# Side-chain replacements in a nanobody against a Coprococcus catus protein

The target is a predicted transcriptional regulator from Coprococcus catus, or possibly one domain of it.

Target sequence: MDHSESPIILRLKKATTELLLLSLLDEEDMYGYQLASEIKQRSHELCACKETSLYPILNRLLEKDLVSTSNVVTEKKKIRVYYHLSKTGKEYYEDMKKNYAAYITTVNNFLKLEV

Starting nanobody, numbered sequentially rather than by an antibody scheme: EVQLVESGGGLVQPGGSLRLSCAASGFTFSSRIMAWFRQAPGKEREFVAESDPGGSPDYGASVVGRFTMSRDDSKNTVYLQMNSLRAEDTAVYYCAAIVMRRGGSLDAYWGQGTLVTVSS

The predicted pose of the binder on its target:
Amino acid sequence: MDHSESPIILRLKKATTELLLLSLLDEEDMYGYQLASEIKQRSHELCACKETSLYPILNRLLEKDLVSTSNVVTEKKKIRVYYHLSKTGKEYYEDMKKNYAAYITTVNNFLKLEV
Amino acid sequence: EVQLVESGGGLVQPGGSLRLSCAASGFTFSSRIMAWFRQAPGKEREFVAESDPGGSPDYGASVVGRFTMSRDDSKNTVYLQMNSLRAEDTAVYYCAAIVMRRGGSLDAYWGQGTLVTVSS
Repeated sequence: MDHSESPIILRLKKATTELLLLSLLDEEDMYGYQLASEIKQRSHELCACKETSLYPILNRLLEKDLVSTSNVVTEKKKIRVYYHLSKTGKEYYEDMKKNYAAYITTVNNFLKLEV
Repeated sequence: EVQLVESGGGLVQPGGSLRLSCAASGFTFSSRIMAWFRQAPGKEREFVAESDPGGSPDYGASVVGRFTMSRDDSKNTVYLQMNSLRAEDTAVYYCAAIVMRRGGSLDAYWGQGTLVTVSS
């Protein structure tokens, strides 16, 4: 099995996937499959998760008004739901990114990791 | 910068086949909705085909059953296999990468197009 099955990796994925979603939405409005694919590709599969695992996180962000949605109807009447990072969501993301950076720098130093 | 470069256009007889390619760069290809459109002289741009990364392609009514869209994520390339070509398929064919701009505007990056002419 790959390292995505390790207990530490699974716990880190749970703790960080929201931050990864916010970082992607800070670049571009995206739909669910697109978000899953971007995480998979940019992390070289380390942080990959199923699209269905993202929807609970996205729904919580919606409930907190940190993101919003737009429905786009294609010419074949498919509906795509694009997520948009709100102004409040951008502020939240920037704060969370700062906190993550500080925390990880401290943990790496504690563990004497050279990263 | 985003670049889309179509190739493979040309002159072909009715009933013939042609394969178009679109090489892409400047974005994460494997997660991008890619599409083909065409524009005949004096007509509005017409939807031809669309490929979601995780789904089956969709086709416009005028080409379904004759055209097949595919993608190769390892080469950042989409293809349009056009079979049973007809005179009405004569058009400039455009590759598009679909994007939702911040603020909710649907847009696309467009290639320069490649001309397909179907005539005796």

Every structure described here, and every gain, loss or tie in binding, is computed rather than measured.

Step 1. Provided S to R at position 31 is present, the binder's hold on the target is predicted to loosen. Neither version settles into a reliable pose, so contacts cannot explain the cost of this long, positive side chain in CDR1. The starting design remains the baseline.

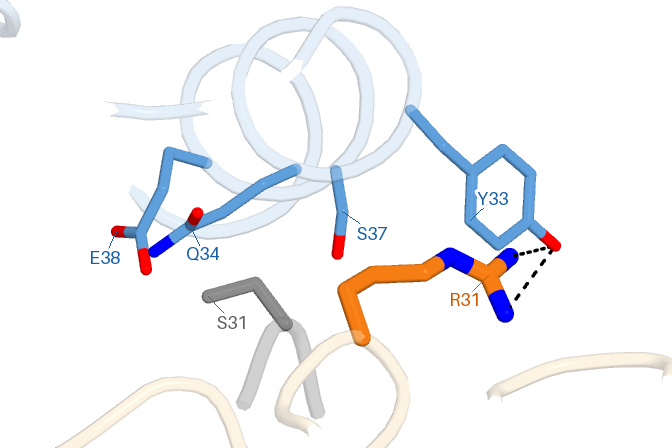
S to R at position 31 near target Y33, Q34, S37 and E38, with the old side chain gray, the new one orange and the target's residues blue. Only one of the repeated predictions is pictured each time, with dashes for its possible hydrogen bonds; a bond that most other predictions lack is treated as absent in the text.

Step 2. With R to E at position 101, binding drops, per the model. The replacement reverses a charge in CDR3, but both poses are too uncertain to identify a partner for either residue. R101 stays.

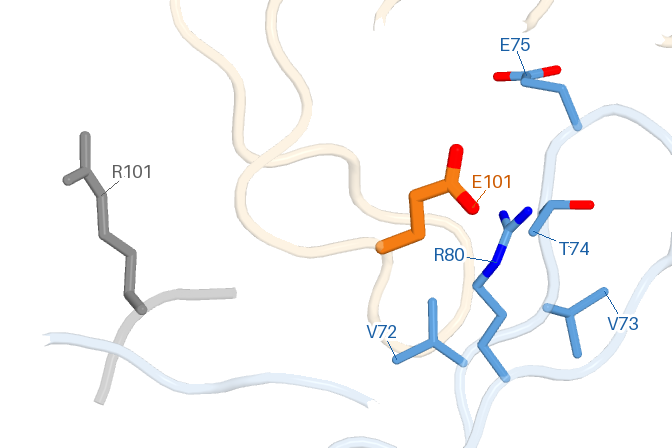
R to E at position 101 near target V72, V73, T74, E75 and R80, with the old binder laid onto the new pose.

Step 3. The predicted effect of R to K at position 101 is neutral. Docking is still unresolved, and the baseline stands. Lysine keeps the positive charge that glutamate reverses, which suggests that charge matters more here than exact shape.

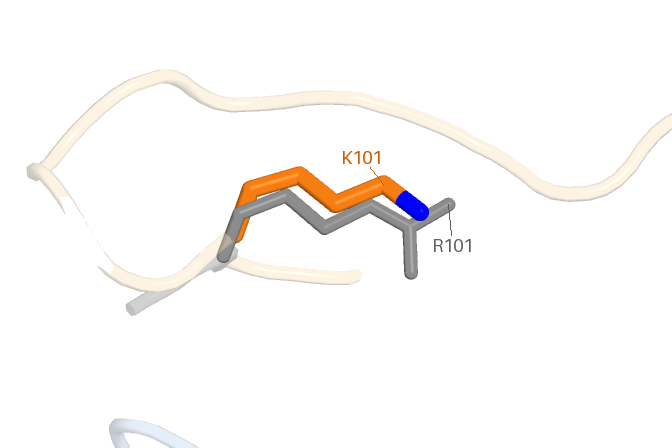
R to K at position 101, with no target residue close enough to draw.

Step 4. With S to T at position 31, the modelled hold weakens. Threonine keeps the hydroxyl and adds only a methyl group, so this CDR1 site may be sensitive to bulk, though no dependable pose confirms it. Serine is retained.

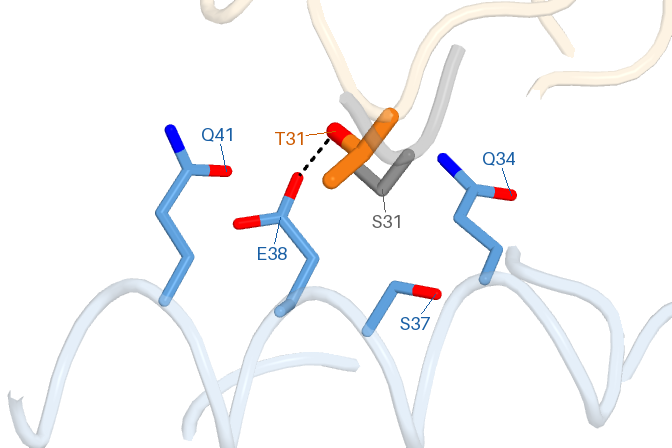
S to T at position 31, with target Q34, S37, E38 and Q41.

Step 5. On trying S to R at position 56, computed binding holds steady. The CDR2 arginine finds no lasting partner on the target, which may be why its charge brings nothing. It is not carried forward.

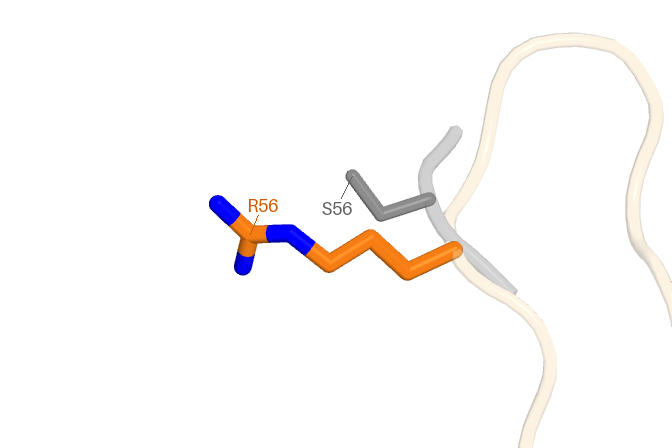
S to R at position 56, with no target residue in drawing range.

Step 6. The effect of S to Y at position 31 on predicted binding is detrimental. The pose remains uncertain, and the baseline is unchanged. Like threonine, tyrosine offers a hydroxyl on a larger frame, so that group alone appears insufficient.

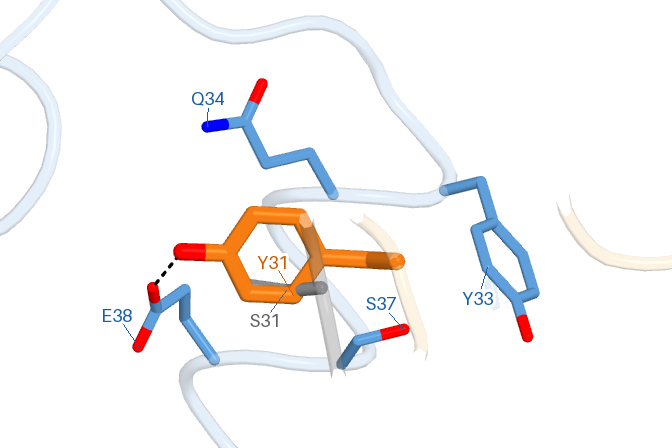
S to Y at binder position 31, with target Y33, Q34, S37 and E38.

Step 7. Provided S to W at position 56 is present, the binder's hold is expected to stay much the same. No trustworthy pose emerges, and serine stays. Indifference to both tryptophan and arginine suggests that this side chain lies outside the interface.

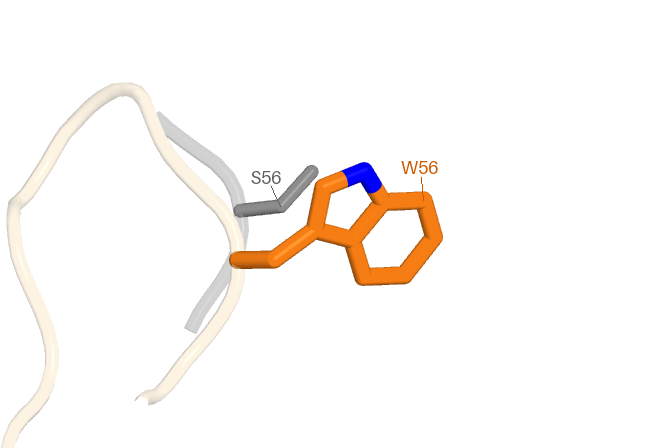
S to W at position 56, with no target residue nearby to draw.

Step 8. With G to S at position 104, binding is about level, per the model. The new CDR3 hydroxyl forms a hydrogen bond to target S70, whereas the glycine version has no settled pose. An exposed hydrogen bond often just replaces one to water, which could explain the tie. The baseline keeps glycine.

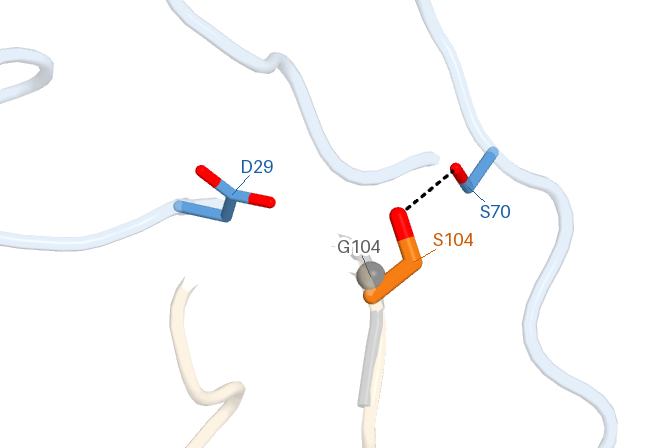
G to S at position 104, with target D29 and S70.

Step 9. The computed effect of R to K at position 32 is unfavorable. This CDR1 replacement preserves charge, so arginine's reach or its broader hydrogen-bonding group may matter, although neither pose is firm enough to tell. R32 stays.

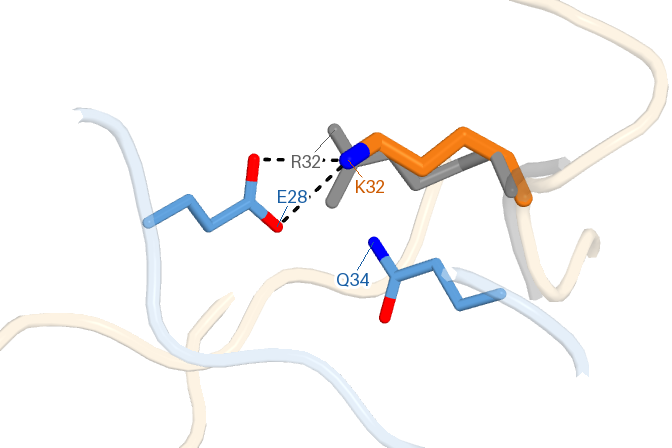
R to K at position 32, with target E28 and Q34.

Step 10. Given I to V at position 33, the predicted hold barely changes. Valine keeps a branched, nonpolar side chain in CDR1 with one carbon fewer. Docking is unresolved for both, and isoleucine is retained.

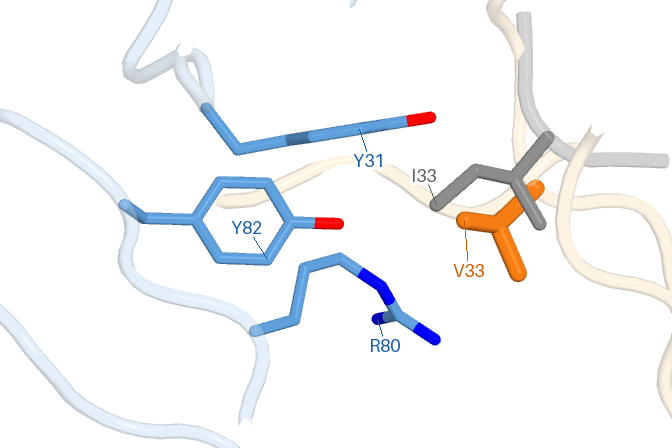
I to V at binder position 33, with target Y31, R80 and Y82.

Step 11. On trying D to K at position 52, modelled binding falls. Repulsion between the CDR2 lysine and target K78 and R80 is plausible, but the poses are too doubtful to establish it. The starting design is still the baseline.

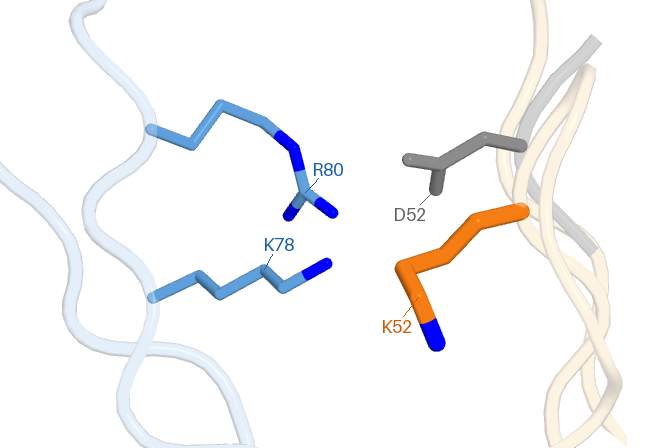
D to K at position 52, with target K78 and R80.

Step 12. The effect of G to E at position 54 on predicted binding is favorable. A binder that lacked a settled pose now has one, with the CDR2 glutamate resting against target Y33. Its carboxylate also lies near the like-charged target E51, a cost that the added packing or a less flexible loop may outweigh. This design becomes the baseline.

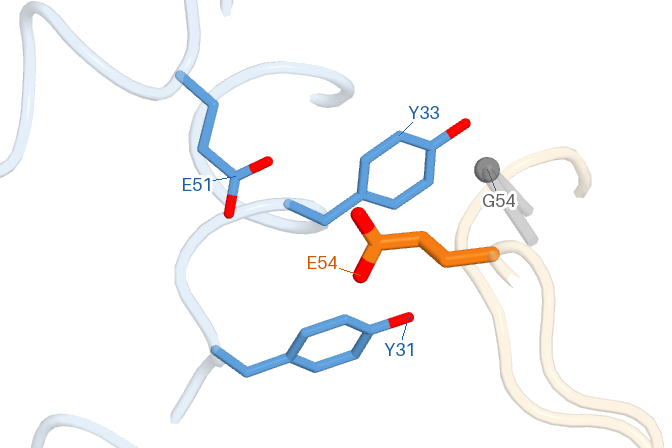
G to E at position 54, with target Y31, Y33 and E51.

Step 13. Provided S to L at position 31 is present, the hold is predicted to loosen sharply. In the baseline, binder S31 lies against target Y33 and Q34 and makes a backbone hydrogen bond to target Y31. With leucine, the defined pose is lost. All four larger residues tried here fare worse, which points to a tight site suited to serine. The replacement is discarded.

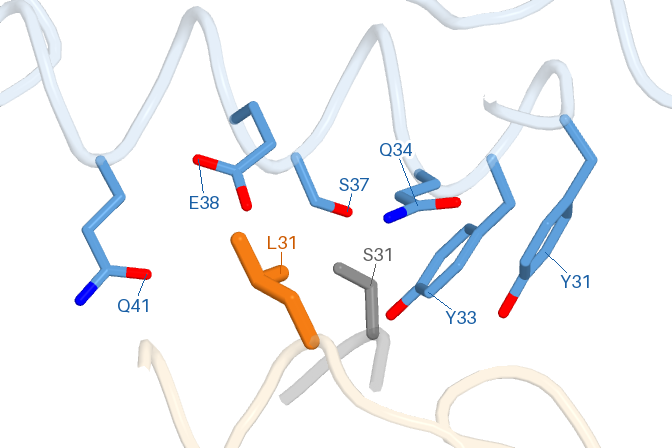
S to L at binder position 31, with target Y31, Y33, Q34, S37, E38 and Q41.

Step 14. With D to S at position 52, binding rises, per the model. The CDR2 aspartate forms salt bridges with target K78 and R80, while serine only grazes target Y31 and R80. The neighbors rearrange: binder E54 gains packing and a hydrogen bond with target Y31, and binder S31 leaves target Y31, Y33 and Q34 for E38. A small neutral residue may let the loops seat better, without the positive charge that lysine brings. Serine joins E54 in the baseline.

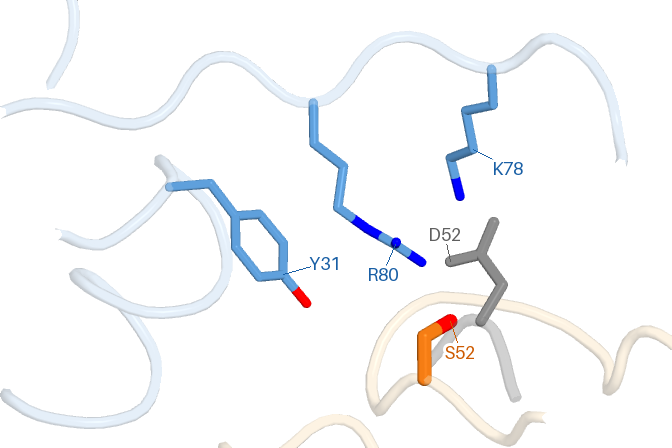
D to S at position 52, with target Y31, K78 and R80.

Step 15. The modelled effect of S to A at position 105 is neutral. Neither CDR3 residue touches the target consistently. Elsewhere, binder D58 loses its salt bridge to target K76 at no evident cost, suggesting that this pair contributes little. The baseline keeps S105.

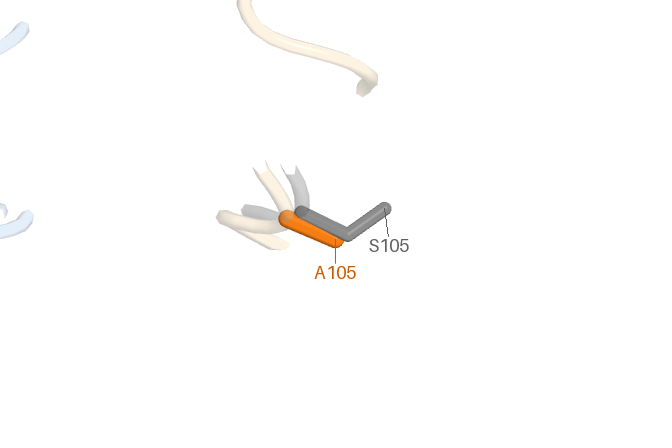
S to A at position 105, with no target residue close enough to show.

Step 16. Provided Y to D at position 59 is present, the binder's hold is expected to tighten. The CDR2 tyrosine has no stable target contact, and aspartate merely brushes target K76. Binder D58 gives up its packing and salt bridge with K76, while D58 and framework residue A61 each gain a backbone hydrogen bond to it. The benefit probably comes from this reseating, perhaps helped by negative charge near the lysine. D59 enters the baseline.

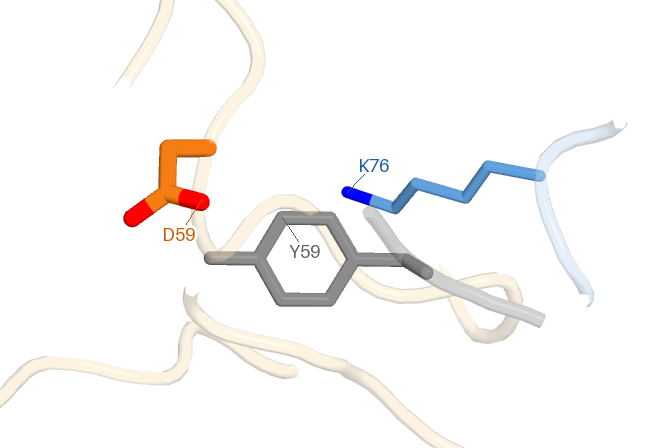
Y to D at position 59 beside target K76, with the old binder laid onto the new pose.

Step 17. On trying M to A at position 100, computed binding improves. The CDR3 methionine contacts target D29, V72 and Y82, whereas alanine keeps only Y82. Binder L106 gains packing on target T74, and binder D58 loses a salt bridge to target K78. Removing bulk may let CDR3 lie more comfortably against the target's strands. A100 is carried forward.

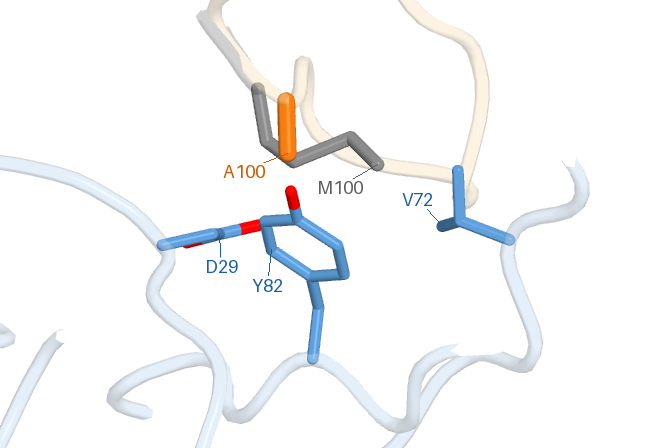
M to A at position 100, with target D29, V72 and Y82.

Step 18. The effect of S to Y at position 30 on predicted binding is strongly detrimental. The CDR1 serine only skims target S37 and Q41, while tyrosine packs against both and hydrogen-bonds to their backbone. However, binder S31 trades its hydrogen bond to target S37 for one to E38, and binder V99 loses contact with target E28. The ring may wedge the binder out of place despite its own added contacts. Serine stays.

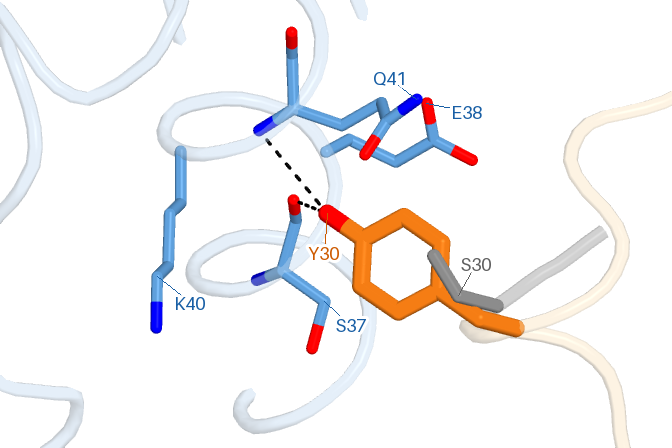
S to Y at position 30, with target S37, E38, K40 and Q41.

The best design overall is the baseline from step 17, combining G to E at position 54, D to S at position 52, Y to D at position 59 and M to A at position 100. It is predicted to bind far better than the start, with a confidently modelled interface.

Final sequence: EVQLVESGGGLVQPGGSLRLSCAASGFTFSSRIMAWFRQAPGKEREFVAESSPEGSPDDGASVVGRFTMSRDDSKNTVYLQMNSLRAEDTAVYYCAAIVARRGGSLDAYWGQGTLVTVSS

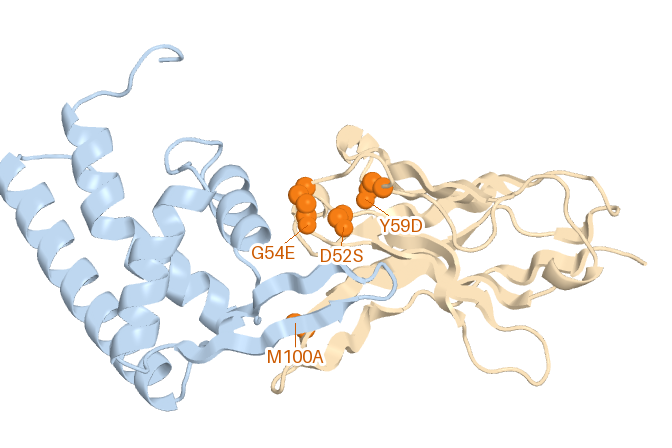
The whole final complex, with the target pale blue, the binder pale orange and the side chains that differ from the start as orange spheres.

The predictions favor small polar residues where CDR1 meets the target's helix. Binder S31 hydrogen-bonds to target S37, and binder T28 to target E38. Arginine is preferred over lysine at binder position 32, where it forms a salt bridge with target E28, while nonpolar binder I33 rests on target Y31 and R80.

In CDR2, they favor an acid at position 54 beside a small neutral residue at 52. In the final model, binder E54 packs against target Y31 and Y33, hydrogen-bonds to Y31 and forms salt bridges with target K78 and R80. Binder S52 hydrogen-bonds to R80, and binder P53 lies against target Y33. Aspartate is favored over tyrosine at position 59, near the target's K76 loop, which binder F47, E50 and A61 engage.

In CDR3, the models favor modest nonpolar packing, with binder A100 on target Y82 and binder L106 on target V72 and T74. Binder V99 and R102 add contacts with target E28 and H84, respectively. The predictions weigh against tyrosine at binder position 30, larger residues at 31, lysine at 52, methionine at 100 and glutamate at 101. Across this surface, they appear to favor side chains that let the loops seat together over those that add contacts of their own at a neighbor's expense.